Engineer: The target is an AprI/Inh family metalloprotease inhibitor from Pseudomonas.

Target sequence: MARSLLLAEPSQLAGHWQAVLSGPQEPAQTPPSSICLVELRADQTLVGQTACLGQWLGDEPVHWFTEPDGLSLIGKQNSRIHLQRREEQHYQVTLKSGRVVTLERSPPQTIP

Starting minibinder: SSPRFRYFMPVFEEIAREVERIAREFGYEDVEAELEENRGGMLYVVVRVGDEEFANIVDTEDRREFKREVLRNFREFMRRQQ

This is the structural model for those sequences.
């Protein structure tokens, strides 16, 4: 009950996510030209299209962890990248270039 | 603080001194190191140097192995800043 009022547990965020890169001028109006699909694992690793996300961030993320105000990624080259919580299951970072990376929850896919 | 945090704190203090020395070799005098623990019990070393942040998760029980890993990774991280 009180977990949603404090810090999200890793098990609450584990699952399938999509990362979207937006441009600096009109990110909400720019159609997603690049989407990276990743899975946040409960053991706090990342799998999926992590190299795709790494091209945007400058370091391929391999670990993640929750913080009171967001989510941090740790890359293969040991860079720490913080994404700020904007809404439940919606995290965002503005890169030094001015581009914006948005990480948001996606539903699990069913494979026939 | 957790027992695991206390177990790693002495080796972290050694790491903190060594990362300052390494950063100086690369021309950085202002370096801040911290040992952090998140809500899931994950420990990690964070080092702020210049405008960059380095992080290394504690992924072994062996404190000597961890120290070697962090210092090797930090030296490589600093080399990439050149």
């Amino acid at each position: 009950m009180a977990r949603s009022l404090l810090l999200a547990e890793p098990s609450q965020l584990a699952g399938h996510w999509q990362a979207v890169l937006s441009g600096p001028q009109e990110p909400a109006q720019t159609p997603p030209s690049s989407i990276c699909l990743v899975e946040l694992r409960a053991d706090q690793t990342l799998v999926g299209q992590t190299a795709c996300l790494g091209q945007w961030l400058g370091d391929e993320p391999v670990h993640w962890f929750t913080e009171p105000d967001g989510l941090s990624l740790i890359g293969k080259q040991n860079s720490r990248i913080h994404l700020q919580r904007r809404e439940e299951q919606h995290y965002q970072v503005t890169l030094k270039s001015g581009r914006v990376v948005t990480l948001e929850r996606s539903p699990p896919q069913t494979i026939p | 603080s957790s027992p695991r945090f206390r177990y790693f704190m002495p080796v972290f203090e050694e790491i903190a001194r060594e990362v300052e020395r390494i950063a100086r070799e690369f021309g950085y005098e202002d370096v801040e190191a911290e040992l952090e623990e998140n809500r899931g019990g994950m420990l990690y070393v964070v080092v702020r140097v210049g405008d960059e942040e380095f992080a290394n998760i504690v992924d072994t029980e062996d404190r000597r192995e961890f120290k070697r890993e962090v210092l090797r990774n930090f030296r490589e991280f600093m080399r990439r800043q050149q």

Analyst: Every structure and outcome here comes from a prediction model, and no binding has been measured.

Engineer: The first design makes two substitutions in the binder, N38D in strand 1 and D59L in a loop. What happens?

Analyst: Predicted affinity rises, and this becomes the running best. N38 only grazed target F65 and T66, whereas D38 hydrogen-bonds to target Q44 and rests against F65. L59 brushes target H63, where the aspartate had no lasting contact. Either substitution could be responsible.

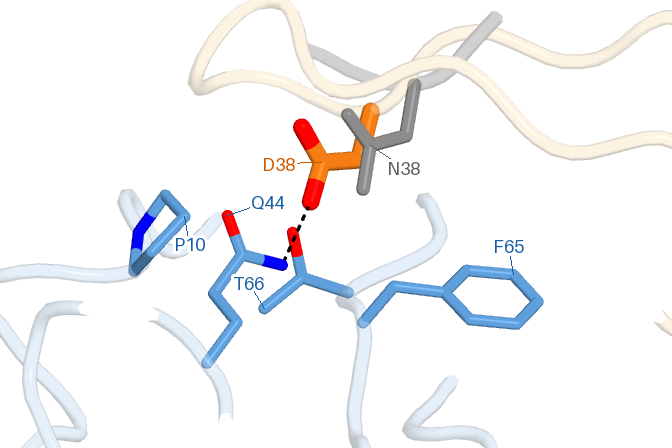
N38D beside target Q44, F65 and T66, with the old side chain gray, the new one orange and target residues blue. Only one of the repeated predictions is pictured each time, with dashes for its possible hydrogen bonds; the discussion ignores those that don't recur across predictions.

Engineer: Keeping both, what about F54R in strand 3?

Analyst: Computed binding goes down sharply. F54 lay against target N78. The arginine still does, also reaching target S79 and hydrogen-bonding to the backbone of Q77. However, in helix 2, binder F77 loses target N78 and binder R80 loses target Q77. The phenylalanine may help position that helix.

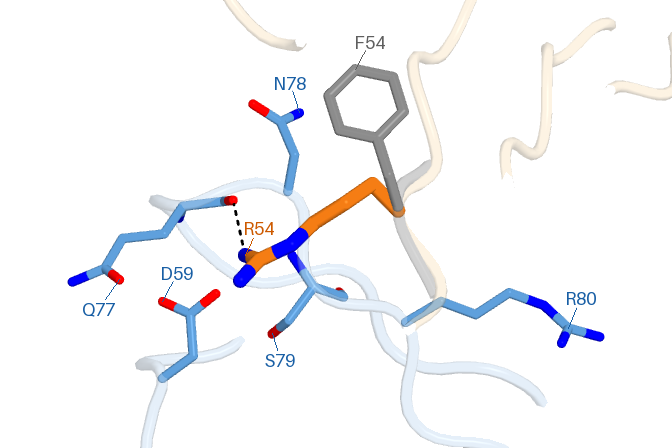
F54R with target Q77, N78 and S79.

Engineer: And E53D with A55L, on the same strand?

Analyst: That is a much poorer predicted binder. D53 retains the glutamate's backbone pairing and salt bridge with target R80. L55 keeps the alanine's contacts with target I74, N78 and R80 and adds F65, but the binder shifts and its V46 loses target R80. Crowding is plausible, though the pair leaves the cause open.

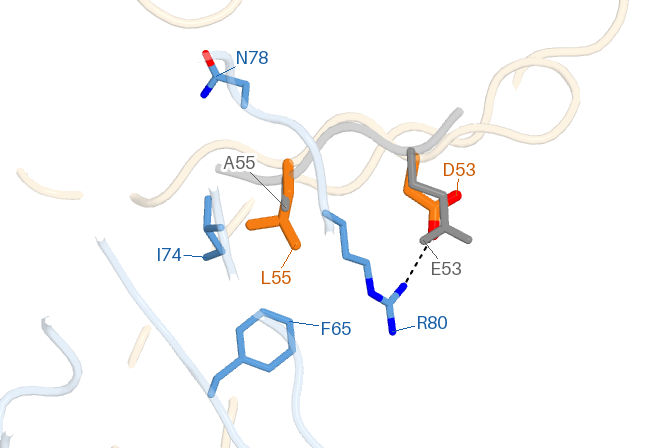
E53D and A55L with target F65, I74, N78 and R80.

Engineer: How does G40Y, in a loop, fare with M42L in strand 2?

Analyst: Predicted affinity falls a long way. Y40 lies against target E9 and P10, which glycine hardly reached, and hydrogen-bonds to E9. L42 meets target Q44 as methionine did. Binder R39 loses target A8 and E9, so the ring may disturb its own loop.

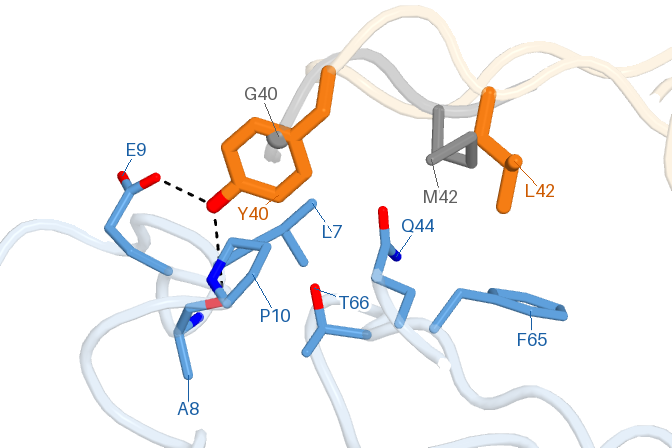
G40Y and M42L with target E9, P10 and Q44.

Engineer: What does F54M do?

Analyst: It brings a large decrease in predicted affinity. Methionine still touches target N78, but binder F77 loses that residue, as it did with arginine. A flexible hydrophobic chain apparently cannot replace the ring's shape.

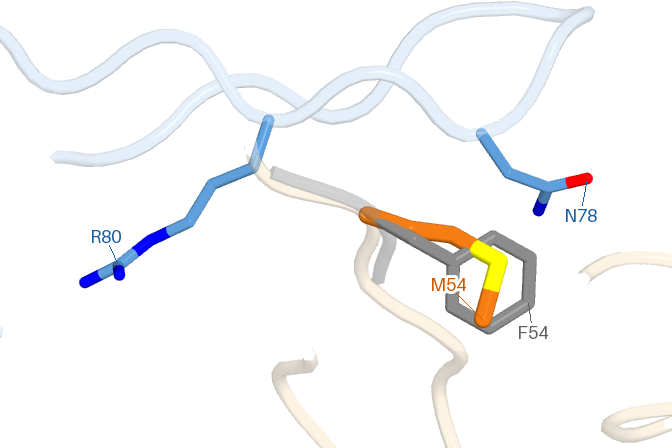
F54M with target N78 and R80.

Engineer: Suppose G40Y is paired with V46E in strand 2.

Analyst: Computed binding goes down. Y40 again covers target E9 and P10, while binder R39 loses target L7 and A8. E46 keeps valine's contact with target R80 and adds a salt bridge, but it also sits near target E67, where repulsion could offset that attraction.

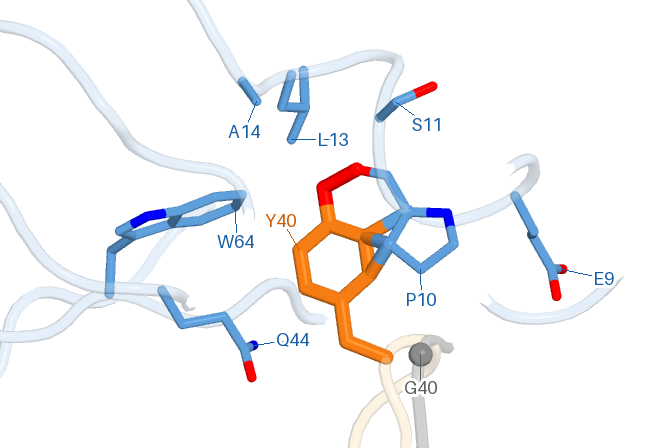
G40Y with target E9 and P10.

Engineer: What about R39N and G40F together in the loop?

Analyst: This design is a poorer predicted binder. F40 reaches target P10, Q44 and W64, but N39 gives up arginine's salt bridge to target E9 and its hydrogen bond to the L7 backbone. Binder M42 also loses target Q44. The two substitutions' effects cannot be separated.

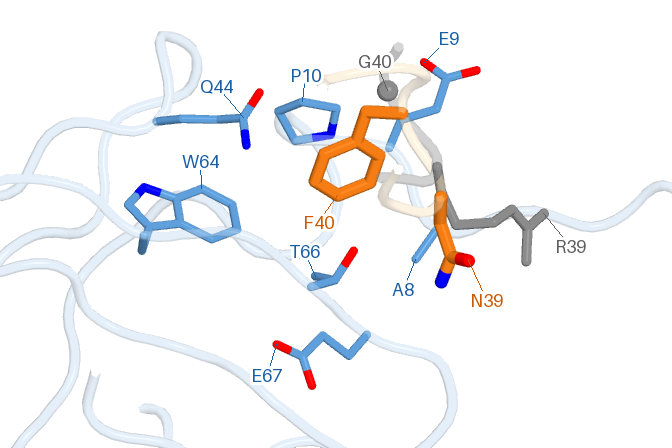
R39N and G40F with target E9, P10, Q44 and W64.

Engineer: Next is E52L, in strand 3.

Analyst: Predicted affinity increases, making this the running best. E52 formed a salt bridge with target K96, while leucine makes no persistent contact with the target. The contacts don't explain the gain, although exposed salt bridges often contribute little because water competes for both charges.

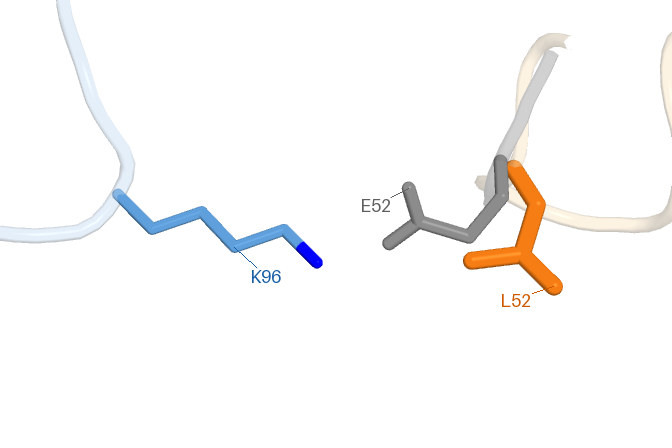
E52L with target K96.

Engineer: With L52 carried forward, what if D38N restores the original asparagine?

Analyst: Predicted affinity falls. The hydrogen bond to target Q44 disappears, and N38 only skims Q44, F65 and T66. These side chains are nearly the same size, so the charged carboxylate, a stronger hydrogen-bond acceptor, may be what matters. This also suggests that D38 contributed to the first gain.

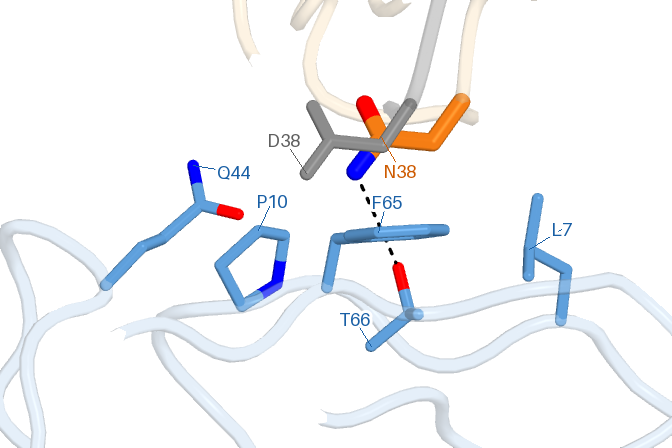
D38N with target Q44, F65 and T66.

Engineer: How about A55V with N73E in helix 2?

Analyst: Computed binding goes down steeply. V55 preserves alanine's contacts, and E73 hydrogen-bonds to target N78, which asparagine simply rested against. Binder V46 loses target R80, as it did in the design containing L55. That hints at crowding around position 55, without clearing N73E.

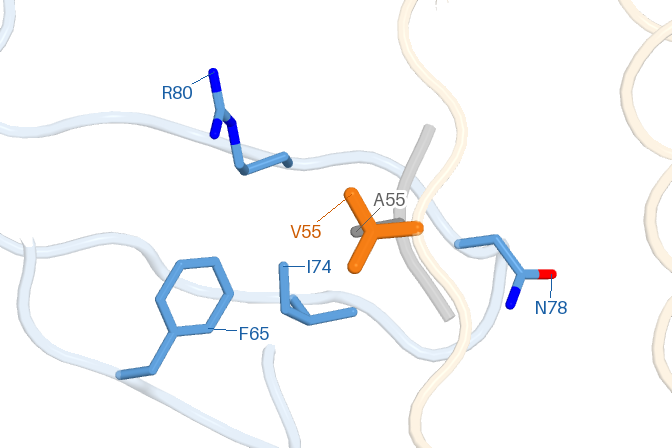
A55V with target F65, I74, N78 and R80.

Engineer: What happens with D38Q?

Analyst: It makes a poorer predicted binder. Glutamine touches target F65 and hydrogen-bonds to both the side chain and backbone of T66, but the bond to target Q44 is gone. Binder R39 also loses target L7 and A8. Both neutral amides therefore miss the Q44 bond that aspartate makes.

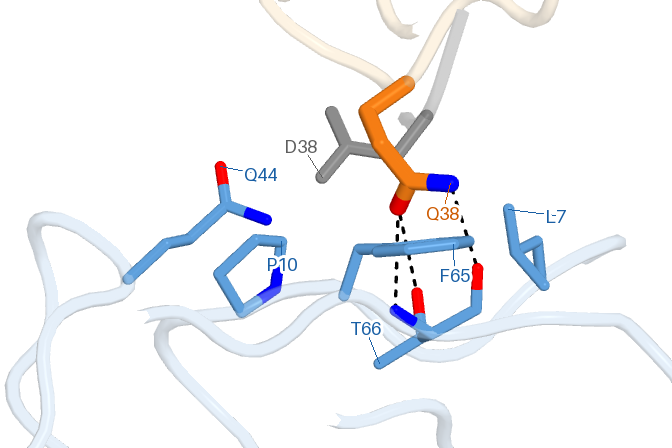
D38Q with target Q44, F65 and T66.

Engineer: And F54K combined with A55M?

Analyst: Predicted affinity decreases greatly. The binder has no reliable placement, so the new contacts cannot be read. The design removes the ring beside target N78 and enlarges the residue facing target I74 and R80, and either could be damaging.

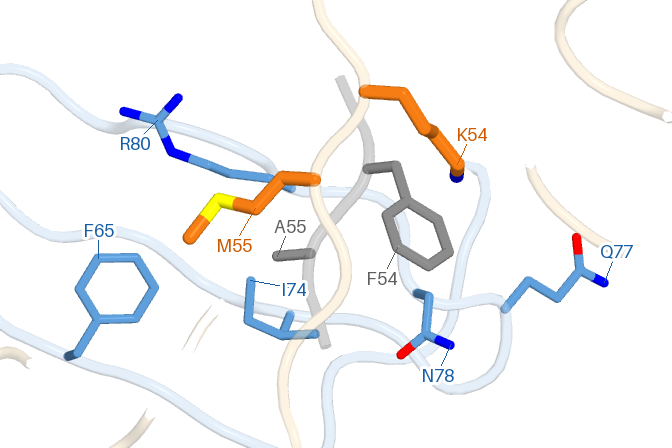
F54K and A55M with target I74, N78 and R80.

Engineer: What does A55L do alone?

Analyst: Computed binding goes down by a wide margin. Leucine keeps the backbone hydrogen bonds to target N78 and adds contact with F65, yet binder V46 again loses target R80. This substitution is sufficient for a large loss, probably because the paired backbones leave room for little more than a methyl group.

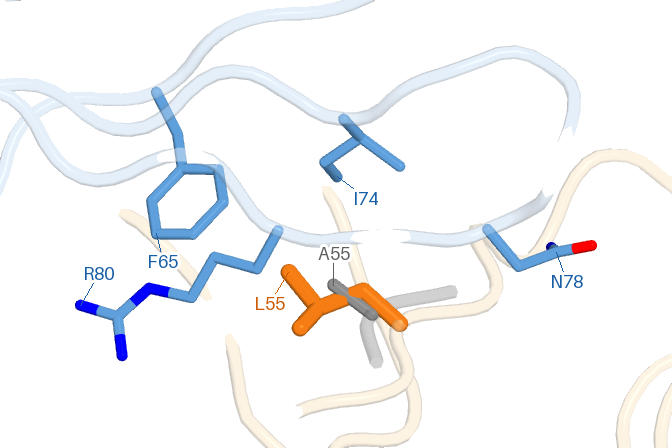
A55L with target F65, I74, N78 and R80.

Engineer: Now take Y44A and V46F, both in strand 2.

Analyst: The result is a better predicted binder and the new running best. Binder Y44 hydrogen-bonded to target Q44 and touched F65 and I74; alanine keeps only F65. F46 spans target F65 and R80, where valine reached only R80. Binder D38 gains a hydrogen bond to the target T66 backbone, and binder E36 settles against F65, away from target E67, although binder E53 loses its salt bridge. Removing one ring may make room for the other, but neither substitution is isolated.

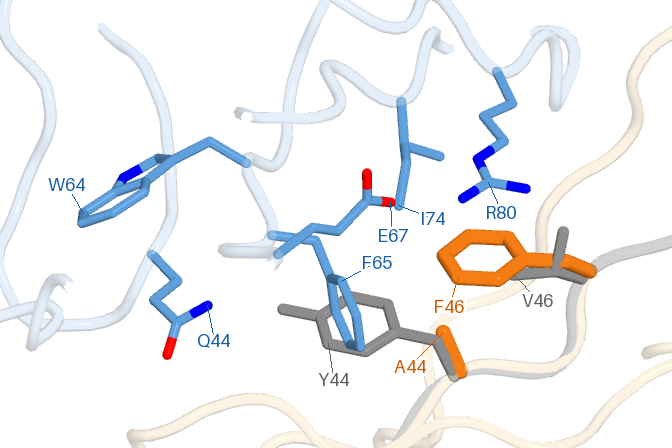
Y44A and V46F with target Q44, F65, I74 and R80.

Engineer: Building on that, what about E37S in strand 1 with E53H?

Analyst: Predicted affinity is essentially unchanged, so the running best stays. Position 37 scarcely meets target F65 with either side chain. H53 keeps the backbone pairing and side-chain contact with target R80, suggesting that a negative charge is dispensable there.

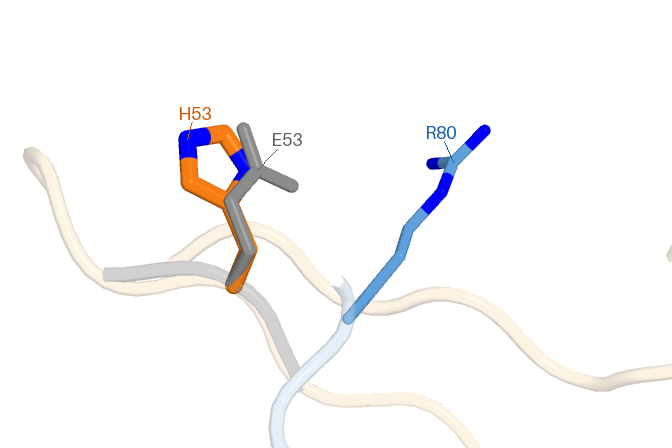
E53H with target R80.

Engineer: How do E36Q in strand 1 and F46W fare?

Analyst: Predicted affinity decreases. Q36 touches target F65 as glutamate did. W46 keeps target R80 but loses F65, and binder E53 regains its salt bridge. The larger ring may fit less well between those target residues, though E36Q could contribute.

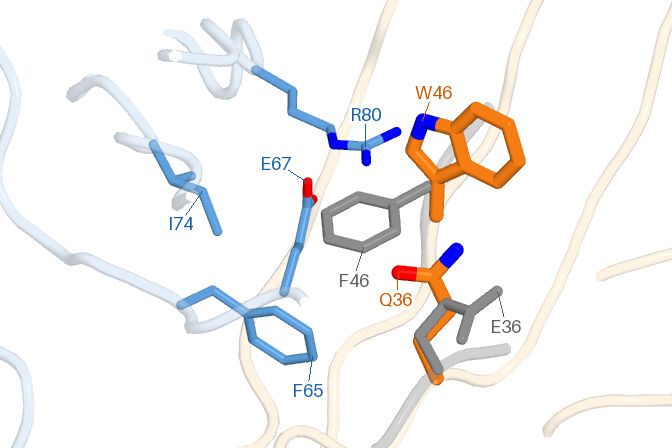
E36Q and F46W with target F65 and R80.

Engineer: What does R39A do?

Analyst: Computed binding holds about level, and the substitution is not kept. Alanine loses the salt bridge to target E9 and the hydrogen bond to the L7 backbone. It still touches both residues, and its own backbone hydrogen-bonds to target T66. Arginine thus looks replaceable, so its lost contacts may not explain the earlier declines.

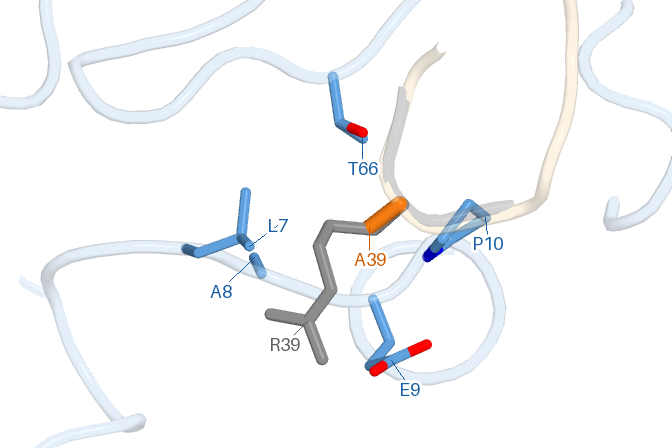
R39A with target L7, E9 and T66.

Engineer: And D38E with F54L?

Analyst: That is a far poorer predicted binder, with no dependable docked arrangement to inspect. It lengthens the acid that bonded to target Q44 and T66 and removes the ring beside target N78. Both positions have been sensitive individually, so either could account for it.

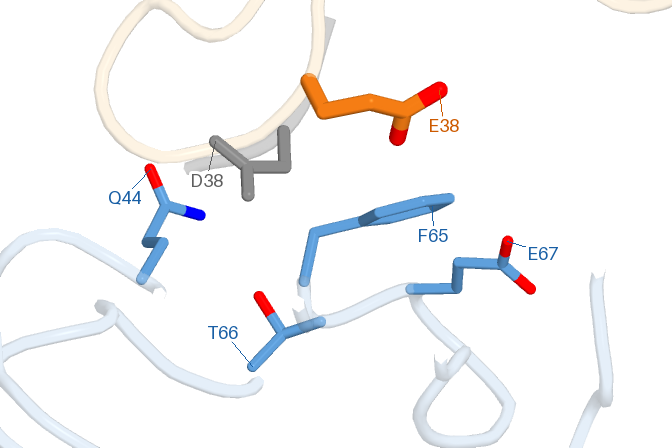
D38E with target Q44, F65 and T66.

Engineer: What about E53I with F54W?

Analyst: Predicted affinity falls heavily, and the binder's position is again too uncertain to assign contacts. The original residues met target R80 and N78, respectively. Tryptophan may be too large to replace phenylalanine, but the branched isoleucine could also be responsible.

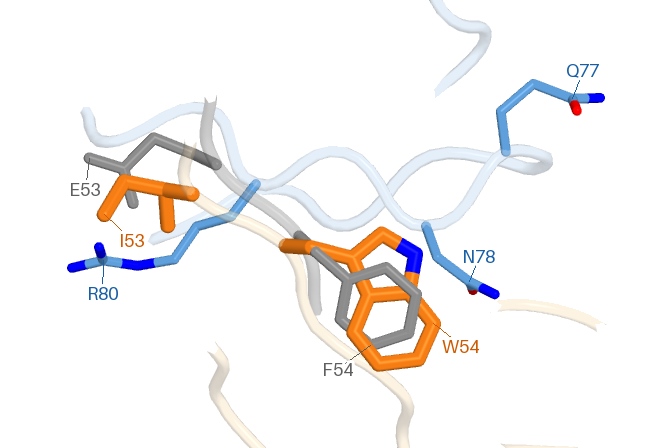
E53I and F54W with target Q77, N78 and R80.

Engineer: Which design is best overall?

Analyst: The one carrying N38D, Y44A, V46F, E52L and D59L. It is a far better predicted binder than the start, and its interface is modelled with confidence.

Final sequence: SSPRFRYFMPVFEEIAREVERIAREFGYEDVEAELEEDRGGMLAVFVRVGDLEFANIVLTEDRREFKREVLRNFREFMRRQQ

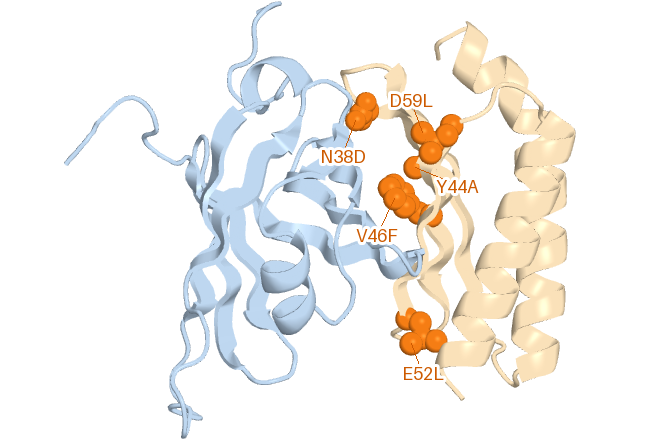
The whole final complex, with the target pale blue, the binder pale orange and side chains that differ from the start as orange spheres.

Engineer: So what does this target want from a binder?

Analyst: The predictions favor a strand that pairs through binder positions 53 and 55 with the backbone of target R80 and N78. They favor a small alanine at 55, facing target I74, and phenylalanine at 54 beside N78. Binder N56, N73 and F77 also meet N78, and binder I57 covers target H63 and I74.

Around target F65, they favor phenylalanine at binder position 46 together with alanine at 44, and a short acid, aspartate, at 38 to bond with target Q44 and T66. Leucine beats glutamate at 52 for unclear reasons, while the charges at 39 and 53 appear optional.

They argue against enlarging A55, replacing F54 or putting a neutral amide at 38. Aromatics at 40 and tryptophan at 46 also look unfavorable, though they appear only alongside other substitutions. Added contacts often accompany lower predicted affinity here, so a side chain's fit seems to matter more than how much it touches.